User: The target is ClpS, the ATP-dependent Clp protease adapter protein from Gammaproteobacteria: MSKDKSWLDFDHLAEDDLREALKPPSMYKVILMNDDYTPMEFVIDVLQKFFSYDVERATQLMLTVHYQGKAICGVFTAEVAETKVALVNKYARENDHPLLCTLEKA

The starting binder is a nanobody: QLQLVESGGGLVQPGGSLRLSCEASGFRVRFNDMGWYRQAPGKQRELVAFIDFLGSINYADSVKGRFTISRDNAKNTVYLQMNSLRPEDTAIYYCATDRPRLGRSGPPPEYWGKGTPVTVSS

Computed backbone of the complex, before any changes:
């Protein structure tokens, strides 16, 4: 019968680490929001530059923002989604547009 | 910087034809609303022809069947083909753009060319 406390602590920590590793990753929707001032052409450029859409798909997604108030640009892990949101918002402000990119847990 | 440069105006006899060109820089005509306007001496500027970024086209009643607006996205250029010209078509012709915004449509044109004069006279 083992009474090694370091072994029990190791097993407890290993089980907690294993349970954390087995959880599916949280996924996040990256969302563009409508506004009255951002040019439609700029939104198409953003969708192509940061989400790799071709021009036809980027146009359709931009029209979804226009008609429906918002559109999902993609679904990513938390780290990737946060990065895309930051890059899009920075790019918009550098170009003097109020375009807002947000994220939402999927 | 956004720029619009018109060309192709000149003197033409009644019944003749001209093709106006509007070369755009700083934006893509494919994704913007483009229009031709004209102003005769002593008159207000009026819409002649309009093409929106989706390709929908409108003409003033006075030019329907005689004028054709078109665009060439590869050359970033909008054209006005003017046929069966009349002395009443004499004006300075301006190219203009209305850059569509994400949440609203249809404000007055934001950018204008310097104009190209067209004179229809014997």

Where do they meet?

Advisor: Numbering each chain sequentially, the binder's CDR3 follows the target loop N34 to P39 and reaches helix residues M40, V43, M62, V65 and H66. CDR1 gathers around target E41, and CDR2 touches target M40 and M62. These structures are computed, so every binding effect is a prediction rather than a measurement.

User: Each candidate faces the baseline, the best design so far. Binder L54 in CDR2 has no steady target contact. Which way does L54->Y shift affinity?

Advisor: Neither way; predicted affinity is about the same, so the baseline stays. The tyrosine meets target L63, while binder F53 trades target M40 for I44 and T59, perhaps an even exchange.

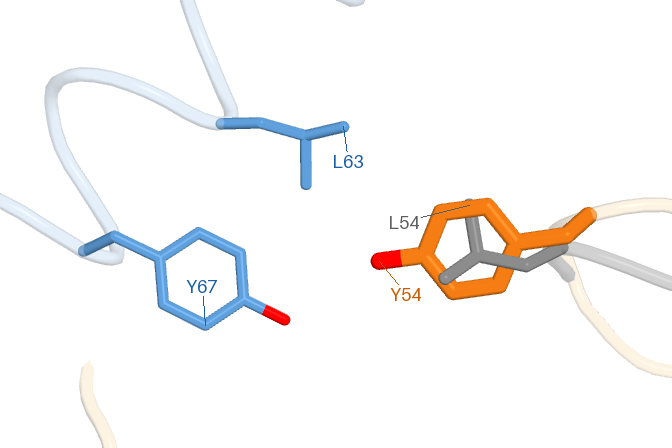
L54->Y near target L63 and Y67, with the old side chain gray, the new one orange and target residues blue. Dashes in these pictures mark polar contacts in a single prediction; a bond that most other predictions lack is treated as absent in the text.

User: Binder L102 sits against target N34, T38, V43, M62 and V65, its backbone bonding to T38 and H66. Does L102->I hold on as well?

Advisor: Yes, and it is predicted to hold better, becoming the baseline. Isoleucine keeps those contacts and also presses against target D35 and H66. Its earlier branch point may suit this largely hydrophobic pocket.

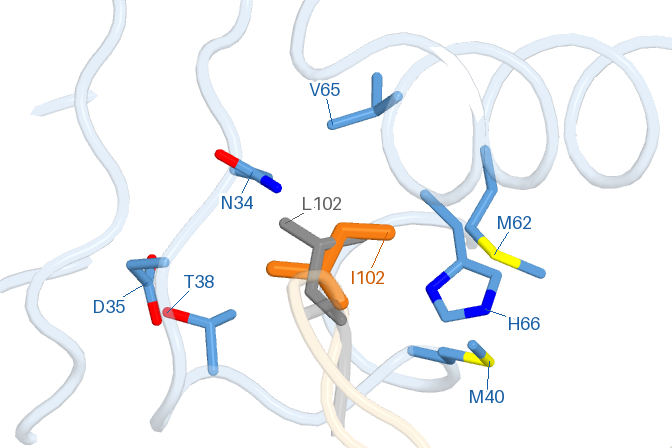
L102->I among target N34, D35, T38, M62, V65 and H66.

User: Binder G103 shares a backbone hydrogen bond with target D35. Is G103->K enhancing, neutral or detrimental?

Advisor: Strongly detrimental, by prediction. No reliable bound arrangement emerges, so contacts cannot explain it, though lysine may simply lack room.

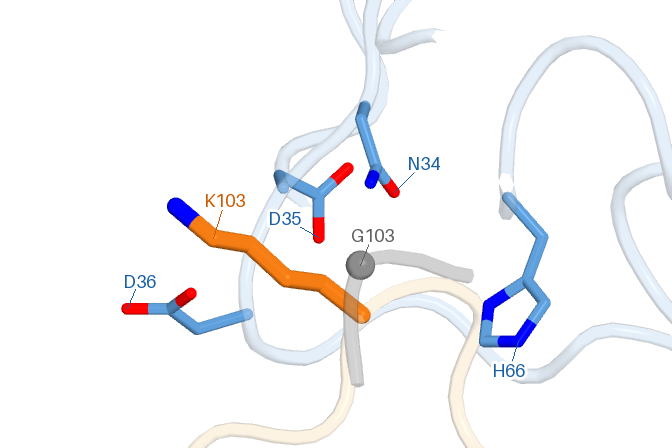
G103->K near target N34, D35, D36 and H66.

User: Binder R101 lies along target D36 to P39 and hydrogen-bonds to the Y37 backbone. Where does R101->H move affinity?

Advisor: Downward; predicted affinity drops. Histidine touches only target D36 and Y37 and loses the hydrogen bond, probably for lack of reach.

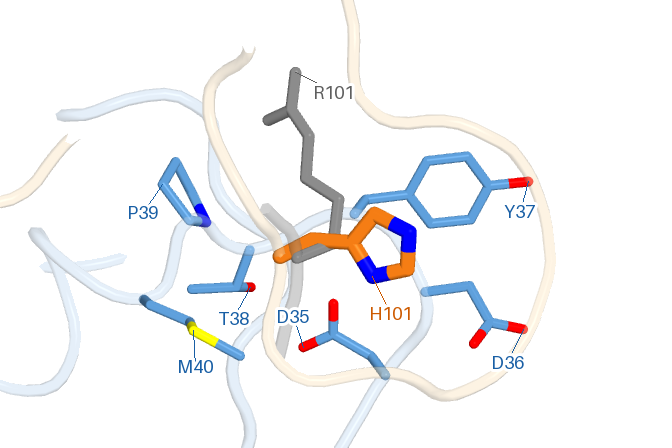
R101->H beside target D36, Y37, T38 and P39.

User: Binder P108 in CDR3 makes no lasting target contact. Does P108->G keep the same grip?

Advisor: Yes, and the modeled grip improves, so it joins I102 in the baseline. Glycine makes no steady contact either, leaving the gain unexplained; removing proline's constraint might help the loop settle.

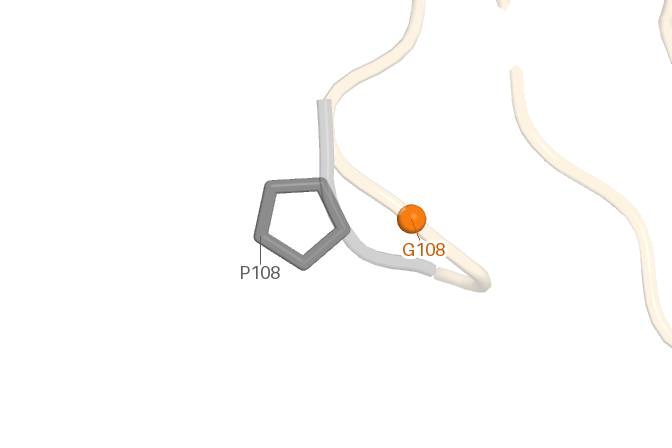
P108->G, with no target residue close enough to show.

User: Binder P100 rests on target M40, and their backbones share a hydrogen bond. How would you classify P100->T?

Advisor: Detrimental, with a large predicted loss. Both interactions survive, and only binder R101's contact with target T38 goes, which explains little. Proline's rigidity may hold this stretch in its binding shape.

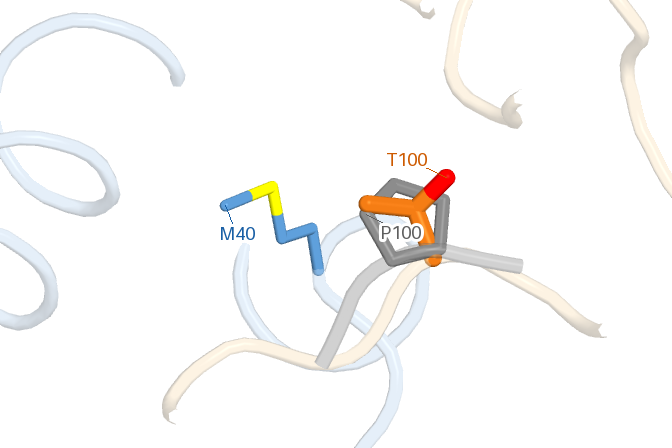
P100->T beside target M40.

User: Binder N32 hydrogen-bonds to target E41. Which direction does affinity take with N32->D?

Advisor: Steeply downward, in the prediction. Aspartate hardly reaches E41, and binder R28 loses its backbone bond to E41 and its salt bridge to target D45, while bonding to target Q48. Replacing a hydrogen-bond donor with a negative charge probably repels the glutamate.

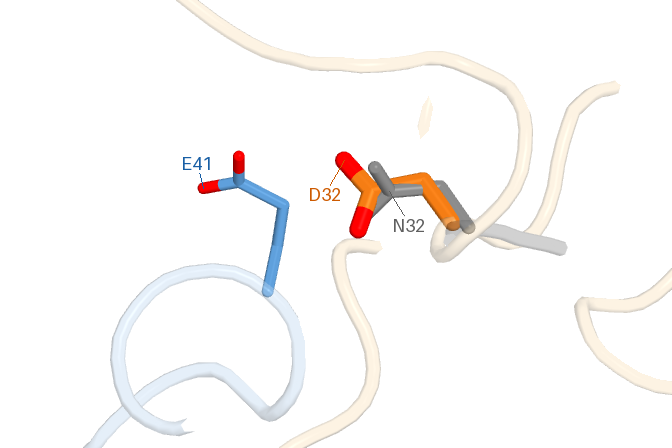
N32->D beside target E41.

User: Binder F27 only grazes target E41. Does F27->D hold on as well as the baseline?

Advisor: No, it is expected to hold far less well. Aspartate has no steady contact. Although binder L54 picks up target L63, binder R28 loses its backbone bond and salt bridge to target E41, and binder F31 leaves target V55. The ring may support CDR1's shape, and the new charge may be unwelcome.

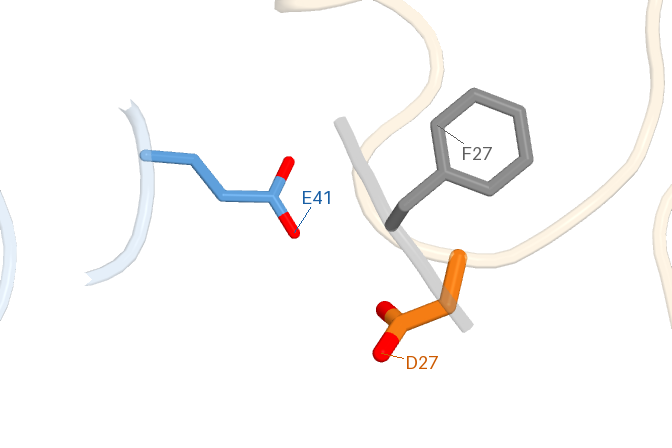
F27->D near target E41.

User: Binder F31 nestles against target E41, I44 and V55. Is F31->W enhancing, neutral or detrimental?

Advisor: Detrimental, by a wide computed margin. Tryptophan touches the same residues, but binder R28 loses its salt bridge to target D45. The larger ring may fit awkwardly and disturb its neighbors.

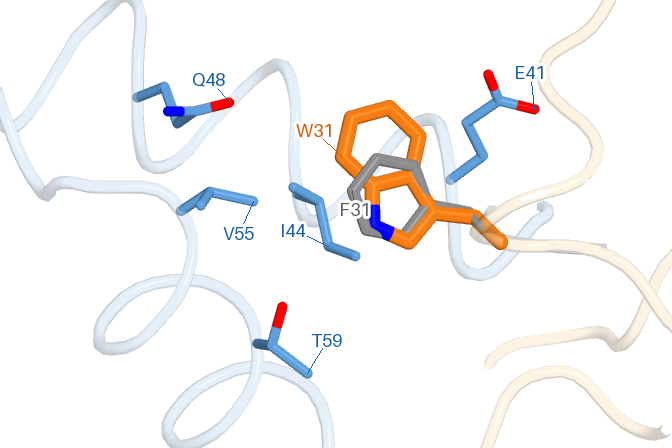
F31->W among target E41, I44, Q48, V55 and T59.

User: Binder I102 fills the pocket lined by target residues including T38, M40, V43, M62 and V65. Which way does I102->Y push affinity?

Advisor: Downward; predicted affinity falls sharply. There is no dependable model of this complex, but tyrosine is plausibly too bulky for a space that accepts leucine and isoleucine.

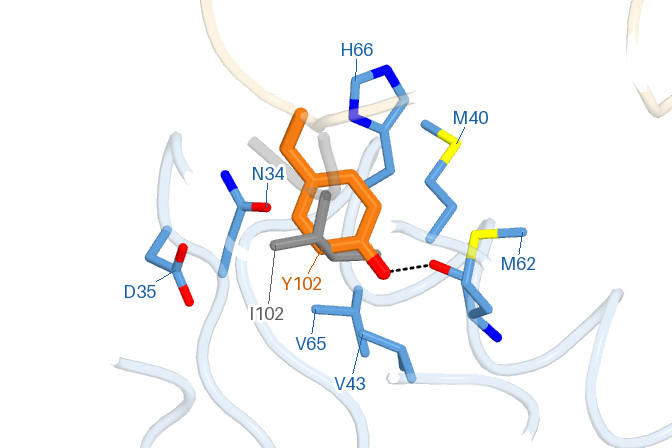
I102->Y near target M40, V43, M62, V65 and H66.

User: Binder D98 has no consistent contact with the target. Does D98->R hold on as well?

Advisor: Yes, and it is predicted to hold far better, joining I102 and G108 in the baseline. Arginine makes no steady contact itself, but the backbones of binder G103 and R104 gain hydrogen bonds to target H66 and D36, respectively. The charge reversal may suit this acidic site or reposition CDR3.

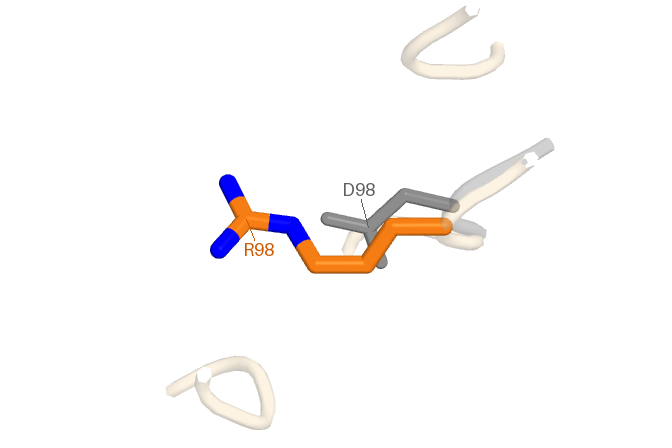
D98->R, with no target residue near enough to draw.

User: The backbone of binder G103 now bonds to target D35 and H66. How does G103->A classify?

Advisor: As highly detrimental to predicted affinity. Alanine keeps both bonds and touches target N34, D35 and D36, but binder I102 loses its packing against target M62, V65 and H66. Even a methyl group seems to lever its neighbor out of position.

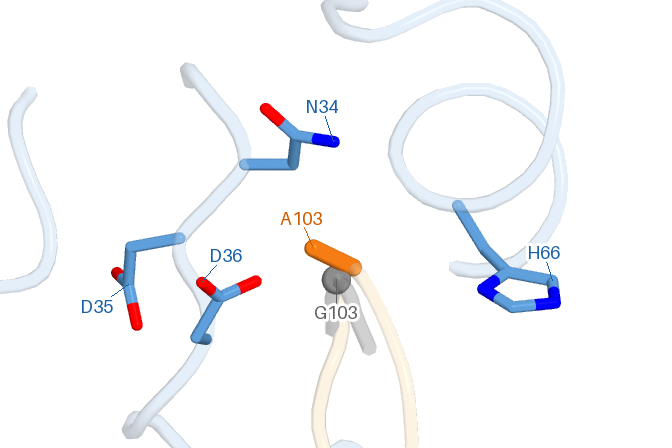
G103->A beside target N34, D35, D36 and H66.

User: Binder I102 spans from the target loop to V43, M62, V65 and H66. Where does I102->T send affinity?

Advisor: Far downward, as modeled. Threonine hydrogen-bonds to target N34 and the D35 backbone, but packs against only T38 and V43, and binder R30 loses its salt bridge to target E56. Polar bonds apparently cannot replace hydrophobic filling here.

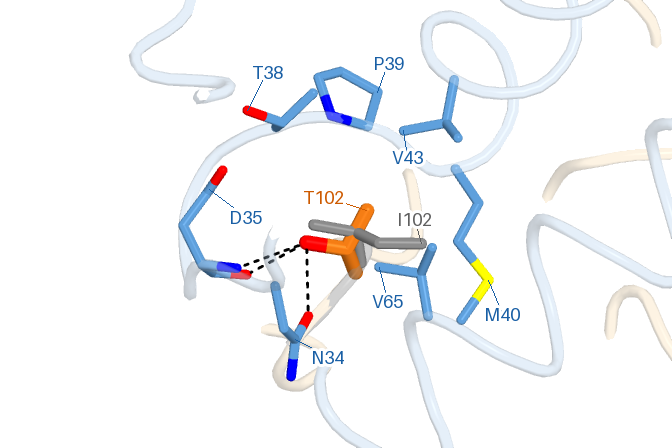
I102->T among target N34, D35, T38 and V43.

User: Binder F53 leans on target M40 and L63. Does F53->Y bind as well?

Advisor: Yes, about as well by prediction, and the baseline keeps F53. Tyrosine retains target M40 but loses L63, suggesting that the ring's contact with methionine matters more.

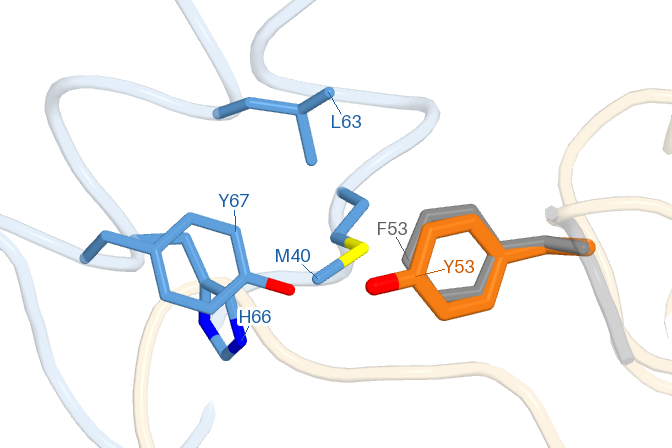
F53->Y near target M40, L63, H66 and Y67.

User: Back at binder G103, with its backbone bonds to target D35 and H66, is G103->H enhancing, neutral or detrimental?

Advisor: Severely detrimental, in the model. Histidine keeps those bonds, touches target N34 to D36 and hydrogen-bonds to D36. However, binder I102 loses target M62, and binder R104 loses its backbone bond to D36. Crowding would fit all three substitutions for this glycine.

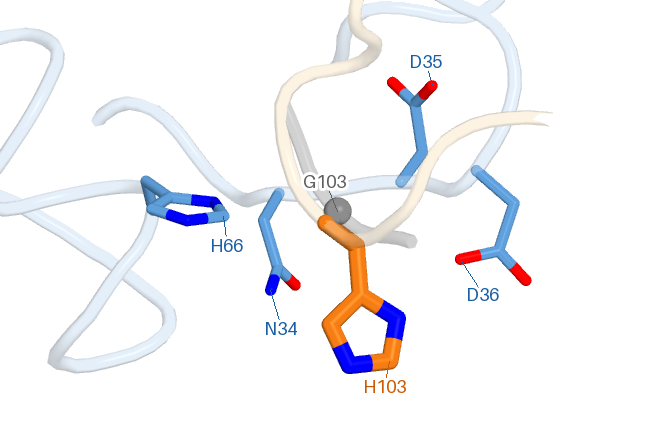
G103->H beside target N34, D35, D36 and H66.

User: Binder R104 lies against target D36, forming a salt bridge and a backbone hydrogen bond. Which way does R104->Y shift affinity?

Advisor: Downward; expected affinity drops greatly. Tyrosine still touches D36 but forms neither bond, and binder I102 stops packing against target V65 and H66. The positive charge probably helps secure the loop.

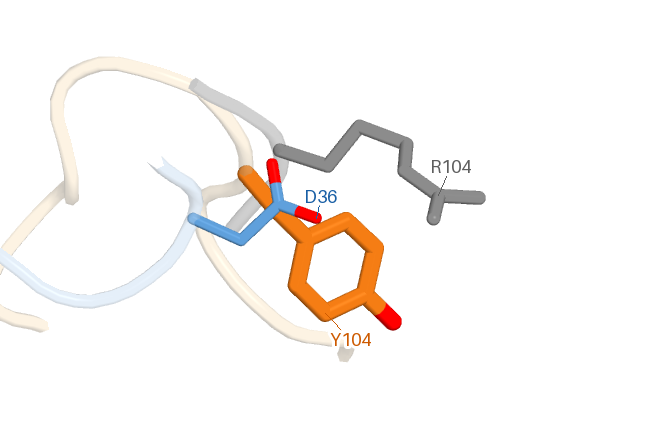
R104->Y beside target D36.

User: Binder R99 touches target P39 and forms a salt bridge with E41. Does R99->S hold on as well?

Advisor: No, it is predicted to hold less well. Serine only brushes P39, and the missing charge pair with E41 is the likely cost.

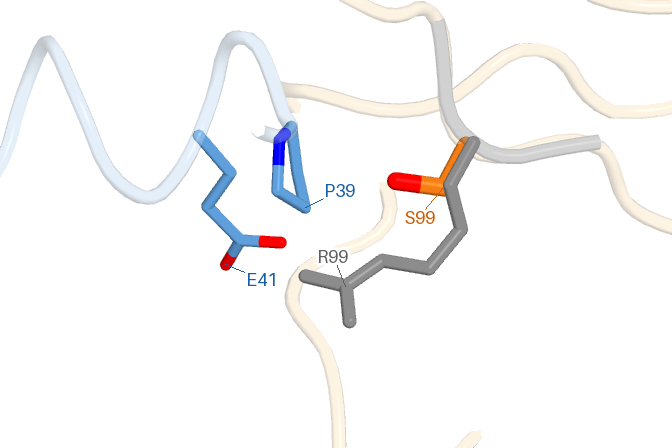
R99->S near target P39 and E41.

User: Binder F53 still contacts target M40 and L63. How would you classify F53->S?

Advisor: Detrimental, with a large computed drop. Serine scarcely reaches M40. CDR3 also loses its contact with target P39 and backbone bonds to H66 and D36, while gaining one to N34. Since tyrosine is tolerated, this position probably needs a large ring over the methionine.

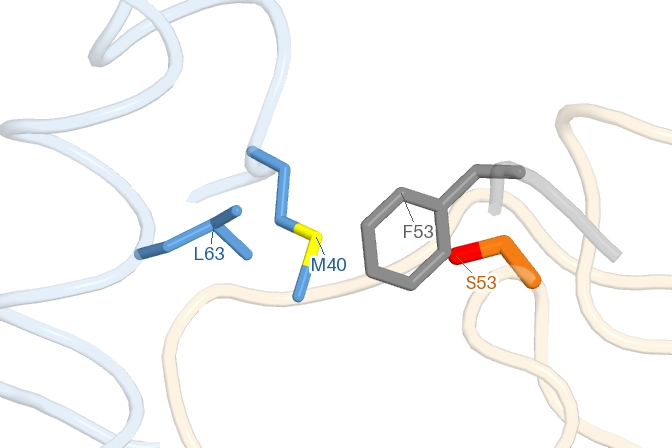
F53->S near target M40 and L63.

User: Which candidate is best overall?

Advisor: L102->I + P108->G + D98->R, whose interface is confidently modeled and whose predicted binding is far better than the start's: QLQLVESGGGLVQPGGSLRLSCEASGFRVRFNDMGWYRQAPGKQRELVAFIDFLGSINYADSVKGRFTISRDNAKNTVYLQMNSLRPEDTAIYYCATRRPRIGRSGPGPEYWGKGTPVTVSS

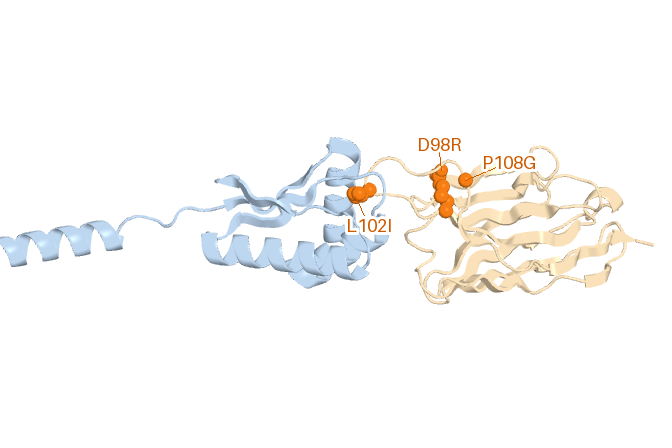
The final complex, with the target pale blue, the binder pale orange and the substituted positions 98, 102 and 108 as orange spheres.

User: What does this target want from a binder?

Advisor: The predictions favor a branched hydrophobic side chain at binder 102, preferably isoleucine, in the pocket of target V43, M62 and V65, with proline at 100 and glycine at 103. They favor binder arginines at 99 and 104, pairing with target E41 and D36, and at 101 along the target loop. Binder R28, F31 and N32 carry the interface around target E41, while phenylalanine or tyrosine at binder 53 covers target M40. Binder F27, R98 and G108 are preferred despite little or no direct contact.

They argue against acidic residues at binder 27, 32 and 98, tryptophan at 31, serine at 53, a side chain at 103, and a bulky aromatic or small polar residue at 102.